Scientist: The target is LYR motif-containing protein 4 from ray-finned fishes (Actinopterygii).

Target sequence: MAASSRTQVISLYRMMLMESKKFPSYNYRTYALRRVRDAFRANRTEKDPKTVERLMVEGRQTLALIQRQ

Starting nanobody, numbered sequentially along the chain: QVQLQESGGGLVQAGGSLRLSCAASGRTSSIYDMGWFRQAPGKEREFVATVFWRVGYPVYADFVKGRFTLSRDNAKNMVYLQMNSLKPEDTAVYYCGAITNVFGSFNSGSYDYWGQGTQVTVSS

Colleague: Every structure and binding effect here is a model's prediction, and none has been measured.

Scientist: What does V55I/F106L/S110R do to the nanobody?

Colleague: F106 in CDR3 rests against the target's F23, Y28 and Y31, while V55 in CDR2 grazes target R34 and S110 in CDR3 grazes target L65. Predicted binding is reduced, and the variant has no reliable pose. Losing the ring from that aromatic patch is a plausible cause, but the mutations aren't tested separately. The starting sequence remains the working design.

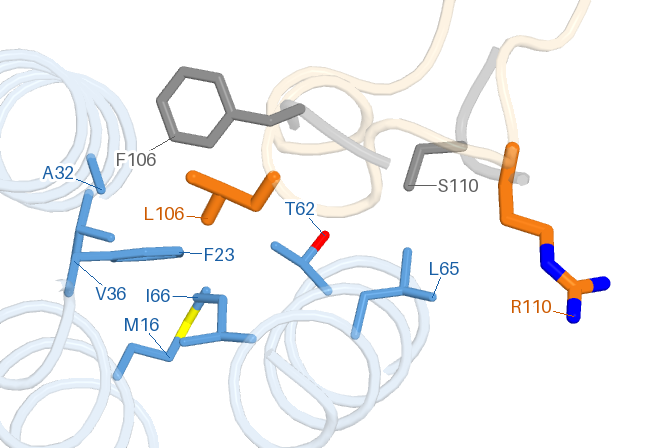
F106L and S110R overlaid on the earlier pose near target F23, T62 and L65, with old side chains gray, new ones orange and target residues blue. Here and below, any dashes link polar atoms that lie close in one sampled model; the text goes by what most predictions agree on, which may be fewer bonds.

Scientist: What about P58L, in CDR2?

Colleague: The proline only brushes the target's Y31. Replacing it is predicted to be damaging, with no dependable placement of the nanobody, so P58 stays. So faint a contact doesn't explain the loss, though proline may help hold the loop's shape.

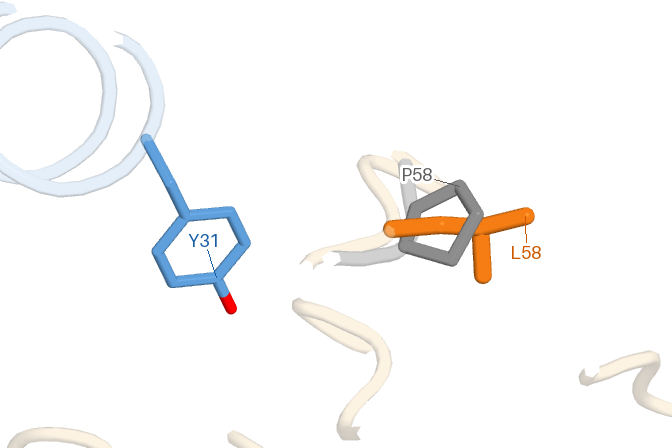
P58L overlaid on the earlier pose beside target Y31.

Scientist: And D33N, in CDR1?

Colleague: D33 forms a salt bridge with the target's R35 and a hydrogen bond with its Y31. With asparagine, predicted binding is reduced and the pose becomes uncertain. An amide is about the same size and can still hydrogen-bond, so the missing negative charge is the likely problem. The aspartate stays.

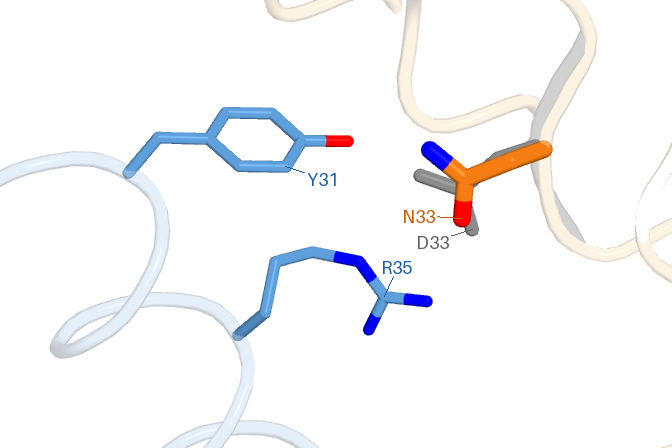
D33N overlaid on the earlier pose with target Y31 and R35.

Scientist: How does F52Y/V59I/N107L fare?

Colleague: In CDR2, F52 lies against target R35 and has a backbone hydrogen bond with target Y31, and V59 contacts the target's N27, Y28 and Y31. N107 in CDR3 just reaches target L65 and Q69. Predicted binding is improved, and this becomes the working design.

Y52 keeps only the R35 contact, I59 keeps Y28 and Y31, and L107 settles against L65, I66 and Q69. Elsewhere, binder N101 gains a hydrogen bond to target T62, and binder F106 leaves Y31. Leucine plausibly suits that largely nonpolar patch better than asparagine, but the credit belongs to the set.

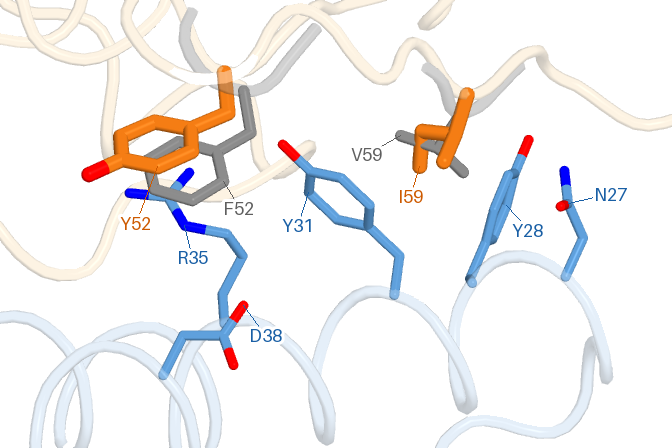
V59I and F52Y with target N27, Y28, Y31, R35 and D38.

Scientist: What happens with V102I/F103L/L107E, all in CDR3?

Colleague: V102 contacts target L55, and its backbone hydrogen-bonds to target R35 and E58. F103 sits among the target's M16, A39, F40, E58, G59 and T62, and L107 covers L65, I66 and Q69. The combination is predicted to be severely damaging, leaves no credible pose and is dropped. Shrinking the ring at 103 or placing a charge against nonpolar side chains could each be costly, and V102I can't be judged apart from them.

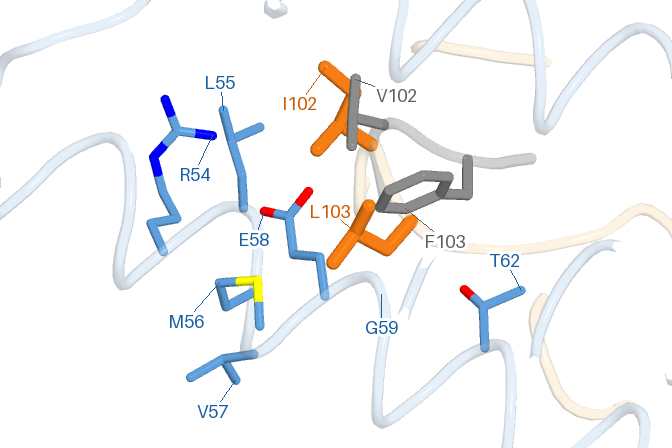
F103L and V102I overlaid on the earlier pose near target L55, E58, G59 and T62.

Scientist: And Y52L/G104P?

Colleague: Y52 leans on the target's R35, and G104 in CDR3 lightly touches its R35 and T62. Predicted binding is greatly reduced, with no settled pose, so neither is kept. Leucine lacks a flat face to lay against arginine, while proline restricts the backbone and removes its NH donor. Either might be responsible.

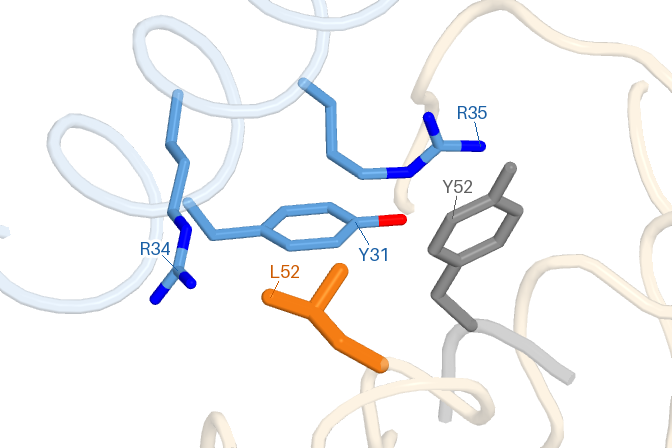
Y52L with target Y31, R34 and R35.

Scientist: What comes of S105L/L107Y?

Colleague: S105 in CDR3 hardly meets target R35, whereas L107 lies on target L65, I66 and Q69. This pair is predicted to be very damaging and is set aside.

L105 reaches the target's Y31, A32, R35, T62 and I66, and binder Y52 adds contacts, including a hydrogen bond to target D38. However, Y107 loses I66, and binder N101 loses its hydrogen bonds to target E58 and T62. The bulkier residues may push the loop out of position.

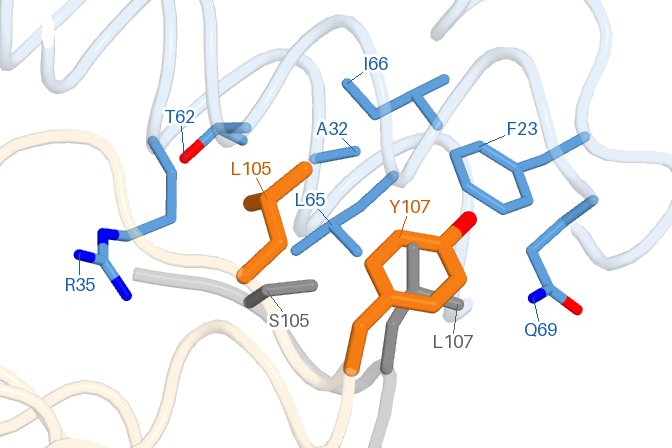
L107Y and S105L among target A32, R35, T62, L65, I66 and Q69.

Scientist: What does S105L do alone?

Colleague: Again it replaces a serine that only skims target R35. It is predicted to be tolerated, with binding essentially unchanged, and the working design keeps S105.

The leucine contacts the target's A32, R35, T62 and I66, but other contacts shift, with binder V102 leaving target L55 and binder F103 leaving T62. Gains and losses may cancel. The comparison also points to L107Y as the harmful part of the previous pair, at least alongside L105.

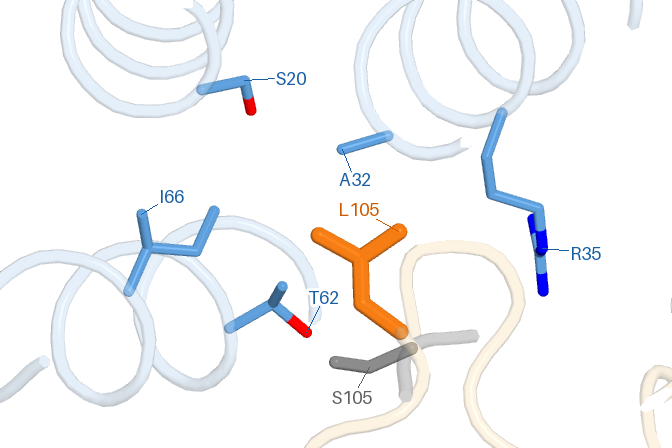
S105L with target A32, R35, T62 and I66.

Scientist: How about G109M, further along CDR3?

Colleague: G109 has only a glancing contact with target L65. Methionine sharply reduces predicted binding and leaves the pose unresolved, so glycine stays. The contacts don't account for this, although the loop may need glycine's small size or backbone freedom.

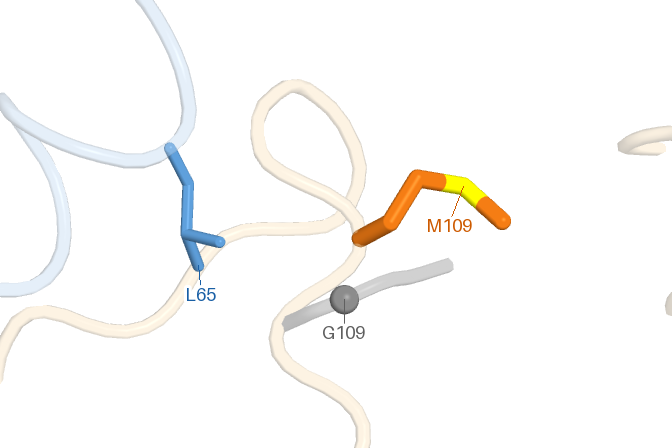
G109M overlaid on the earlier pose beside target L65.

Scientist: And N101Y, in the same loop?

Colleague: N101 lies against target E58 and hydrogen-bonds to its backbone and to target T62. Tyrosine is predicted to be highly damaging and isn't kept. No trustworthy pose emerges. A short amide probably fits close to this helix in a way that a long ring with a distant hydroxyl cannot.

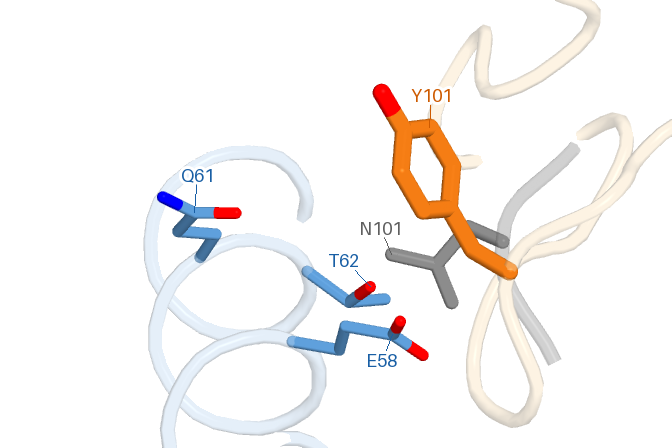
N101Y with target E58, Q61 and T62.

Scientist: What is the effect of Y52F/S110E?

Colleague: Y52 rests on target R35, and S110 is at the fringe of target L65. Predicted binding is strongly reduced, with no clear pose, and both are discarded. The starting design does adopt a pose with F52, which casts some suspicion on the new charge at 110. Still, the tyrosine hydroxyl could matter in this background.

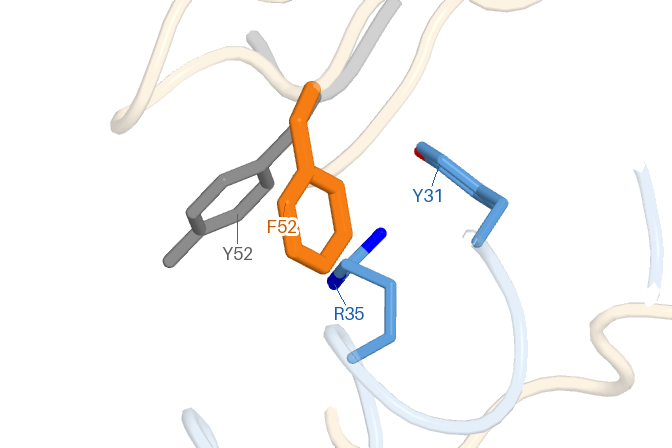
Y52F overlaid on the earlier pose with target Y31 and R35.

Scientist: What about F106I?

Colleague: In the working design, F106 meets the target's F23 and Y28. The mutation is predicted to be badly damaging, and the nanobody can't be placed reliably. F106 stays. This time the position is tested alone, and the result suggests that the target's rings need a broad, flat partner that a branched aliphatic side chain doesn't supply.

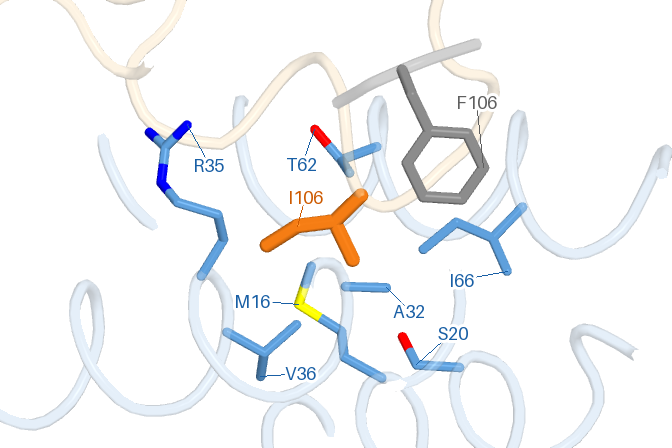
F106I overlaid on the earlier pose near target M16, S20, A32 and V36.

Scientist: And N101W?

Colleague: That replaces the asparagine hydrogen-bonded to target T62 and the backbone of target E58. Predicted binding is again greatly reduced, without a convincing pose, so N101 remains. Tryptophan and tyrosine can both donate hydrogen bonds, so the site probably depends on asparagine's compact size and geometry.

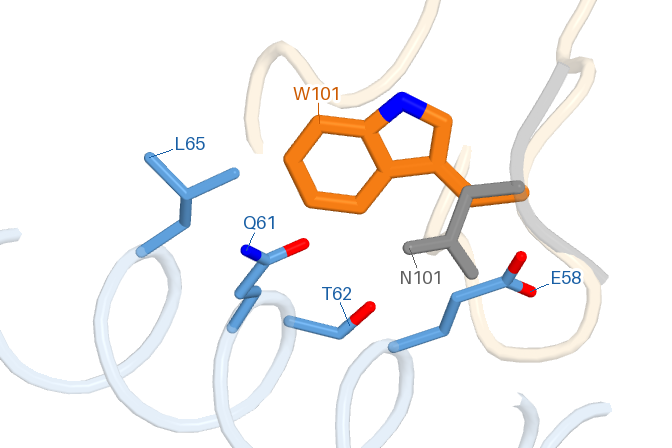
N101W with target E58, Q61, T62 and L65.

Scientist: How does F103M turn out?

Colleague: F103 occupies the site lined by the target's M16, A39, F40, E58, G59 and T62. Methionine reduces predicted binding and isn't adopted.

It retains F40, E58 and G59 and has a backbone hydrogen bond with T62, but no longer reaches M16 or A39. Binder N101 also loses its hydrogen bonds to E58 and T62. A slim, flexible chain seems to fill this pocket less well than a ring.

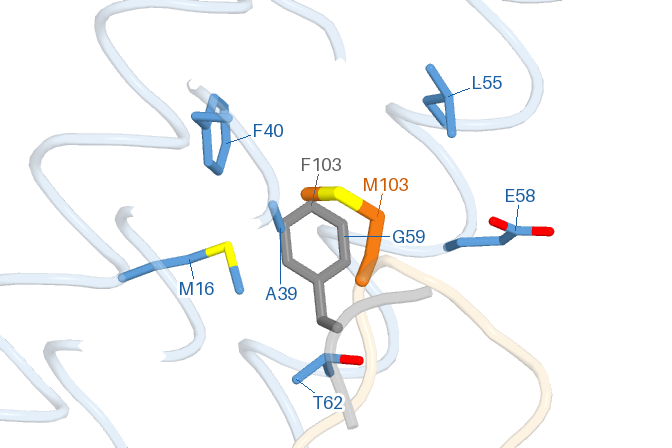
F103M among target M16, A39, F40, E58, G59 and T62.

Scientist: And F103W?

Colleague: It replaces the same phenyl ring, between target M16, A39 and F40 on one side and E58, G59 and T62 on the other. Tryptophan is predicted to be advantageous and enters the working design.

It preserves those contacts, extends to target V36 and hydrogen-bonds to the backbone of target L55. The indole likely fills the pocket more completely, and its NH offers a donor that phenylalanine lacks.

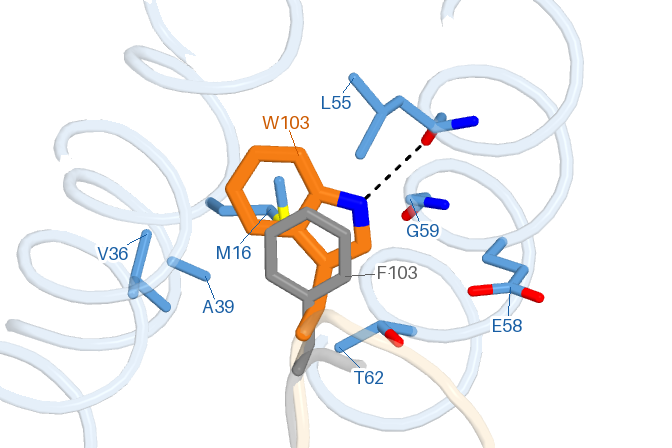
F103W among target M16, V36, A39, L55, G59 and T62.

Scientist: What does L107I do?

Colleague: L107 now touches the target's F23, L65, I66 and Q69. Its isomer is predicted to be severely damaging, so leucine stays.

I107 holds only I66 and Q69. Binder I59 also loses target N27 and Y28, and binder N101 loses its bond to the target's E58 backbone. Branching nearer the backbone may spoil the fit and shift the nanobody. With the tyrosine result, this suggests that shape matters here as well as hydrophobicity.

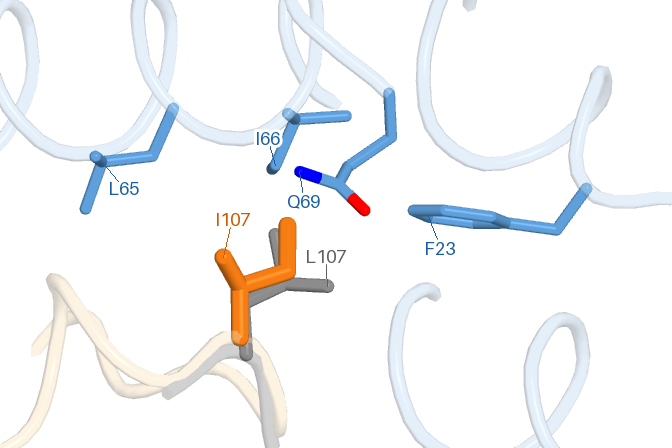
L107I with target F23, L65, I66 and Q69.

Scientist: What about S105L with W103 present?

Colleague: Here S105 makes only faint contact with target Y31 and R35. Predicted binding is improved, and L105 joins the working design.

It nestles against the target's A32, R35 and I66. Binder D62 gains a backbone hydrogen bond with target Y28, while binder D33 loses its bond to Y31. The same mutation was neutral beside F103, so tryptophan may seat the loop in a way that makes the extra nonpolar contact worthwhile.

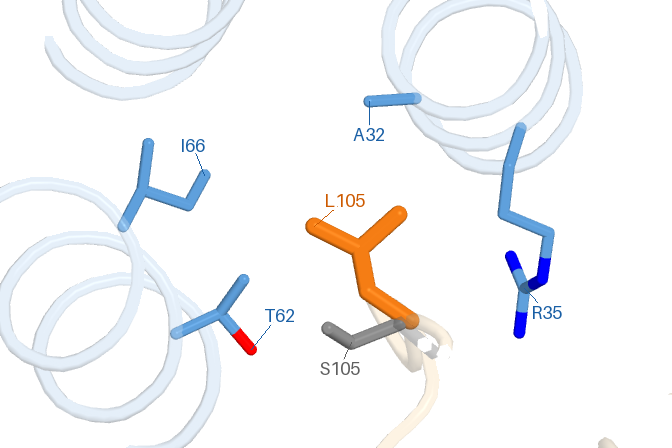
S105L with target A32, R35, T62 and I66.

Scientist: And Y57Q/I59L, in CDR2?

Colleague: Y57 lies against target Y31 and R34 and hydrogen-bonds to target D38 and the R35 backbone. I59 contacts the target's N27, Y28 and Y31. The pair is predicted to be advantageous and becomes part of the working design.

Q57 merely grazes Y31 and R34, and L59 keeps the isoleucine's partners. Binder W103 gains a backbone hydrogen bond with target T62, while binder Y60 and D62 lose theirs with N27 and Y28. The contacts don't readily explain the gain, and neither mutation can be singled out.

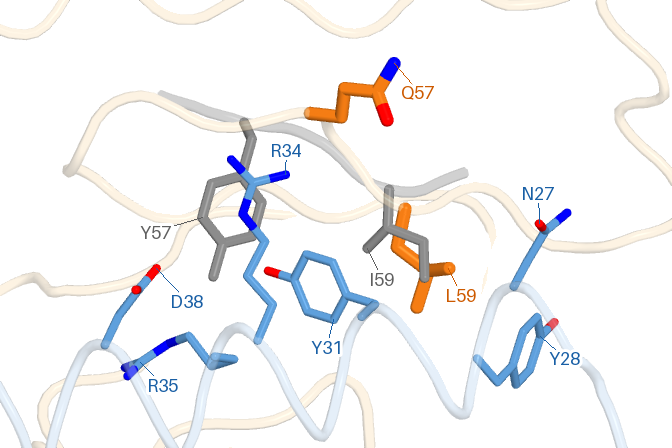
I59L and Y57Q with target N27, Y28, Y31, R34, R35 and D38.

Scientist: What happens with T100R/W103F/L107N?

Colleague: T100 in CDR3 has a backbone hydrogen bond with target R54. W103 fills its pocket and bonds to target L55 and T62, and L107 covers target F23, L65, I66 and Q69. Predicted binding is greatly reduced, and the variant is dropped.

R100 finds no lasting contact, F103 loses target V36 and the L55 hydrogen bond, and N107 is almost disengaged. The reversal at 103 fits the earlier preference for tryptophan, but all three mutations may contribute.

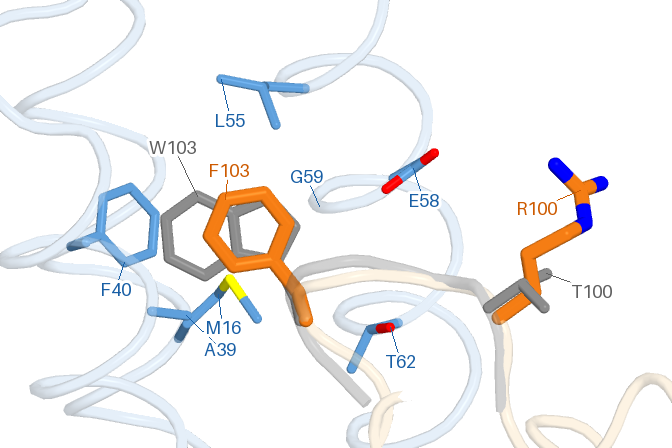
W103F and T100R near target M16, A39, F40, L55, G59 and T62.

Scientist: Which design comes out best overall?

Colleague: The one carrying F52Y/Y57Q/V59L/F103W/S105L/N107L. Its predicted binding is greatly improved over the start, and its interface is modelled with confidence.

Final sequence: QVQLQESGGGLVQAGGSLRLSCAASGRTSSIYDMGWFRQAPGKEREFVATVYWRVGQPLYADFVKGRFTLSRDNAKNMVYLQMNSLKPEDTAVYYCGAITNVWGLFLSGSYDYWGQGTQVTVSS

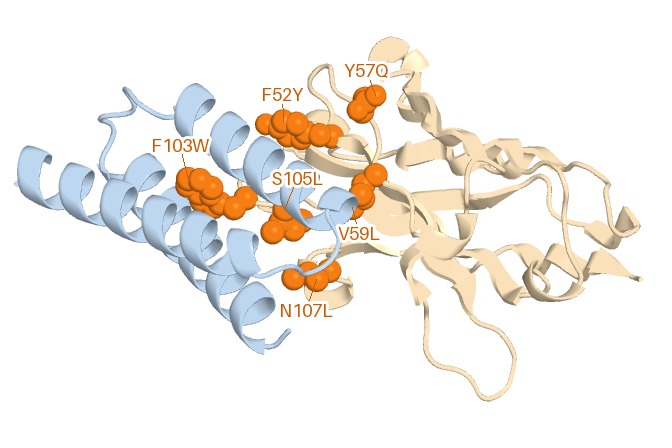
The whole final complex, with the target pale blue, the binder pale orange and side chains that differ from the start as orange spheres.

Scientist: So what does this target want from a binder?

Colleague: The predictions favor a CDR3 with closely fitted nonpolar side chains. That means tryptophan at 103 in the pocket around target M16, V36, A39 and F40, and phenylalanine at 106 against target F23, Y28 and Y31. Leucine suits 107, beside target L65 and I66, and also 105, beside target A32 and I66, once W103 is present.

Around these, they favor a negative charge at 33 for target R35 and a compact amide at 101 for target E58 and T62, with the backbone of binder T100, V102 and G104 adding hydrogen bonds. Binder Y52 lies on R35, while F47, T50 and L59 cover the target's Y28 and Y31 patch. Y52, Q57 and L59 are supported only as parts of combinations.

The changes to avoid are neutralizing D33, putting large rings at 101, replacing the rings at 103 or 106 with aliphatic chains, and using isoleucine or tyrosine at 107. P58 and G109 are also best left alone, since replacing them reduces predicted binding even though they scarcely meet the target.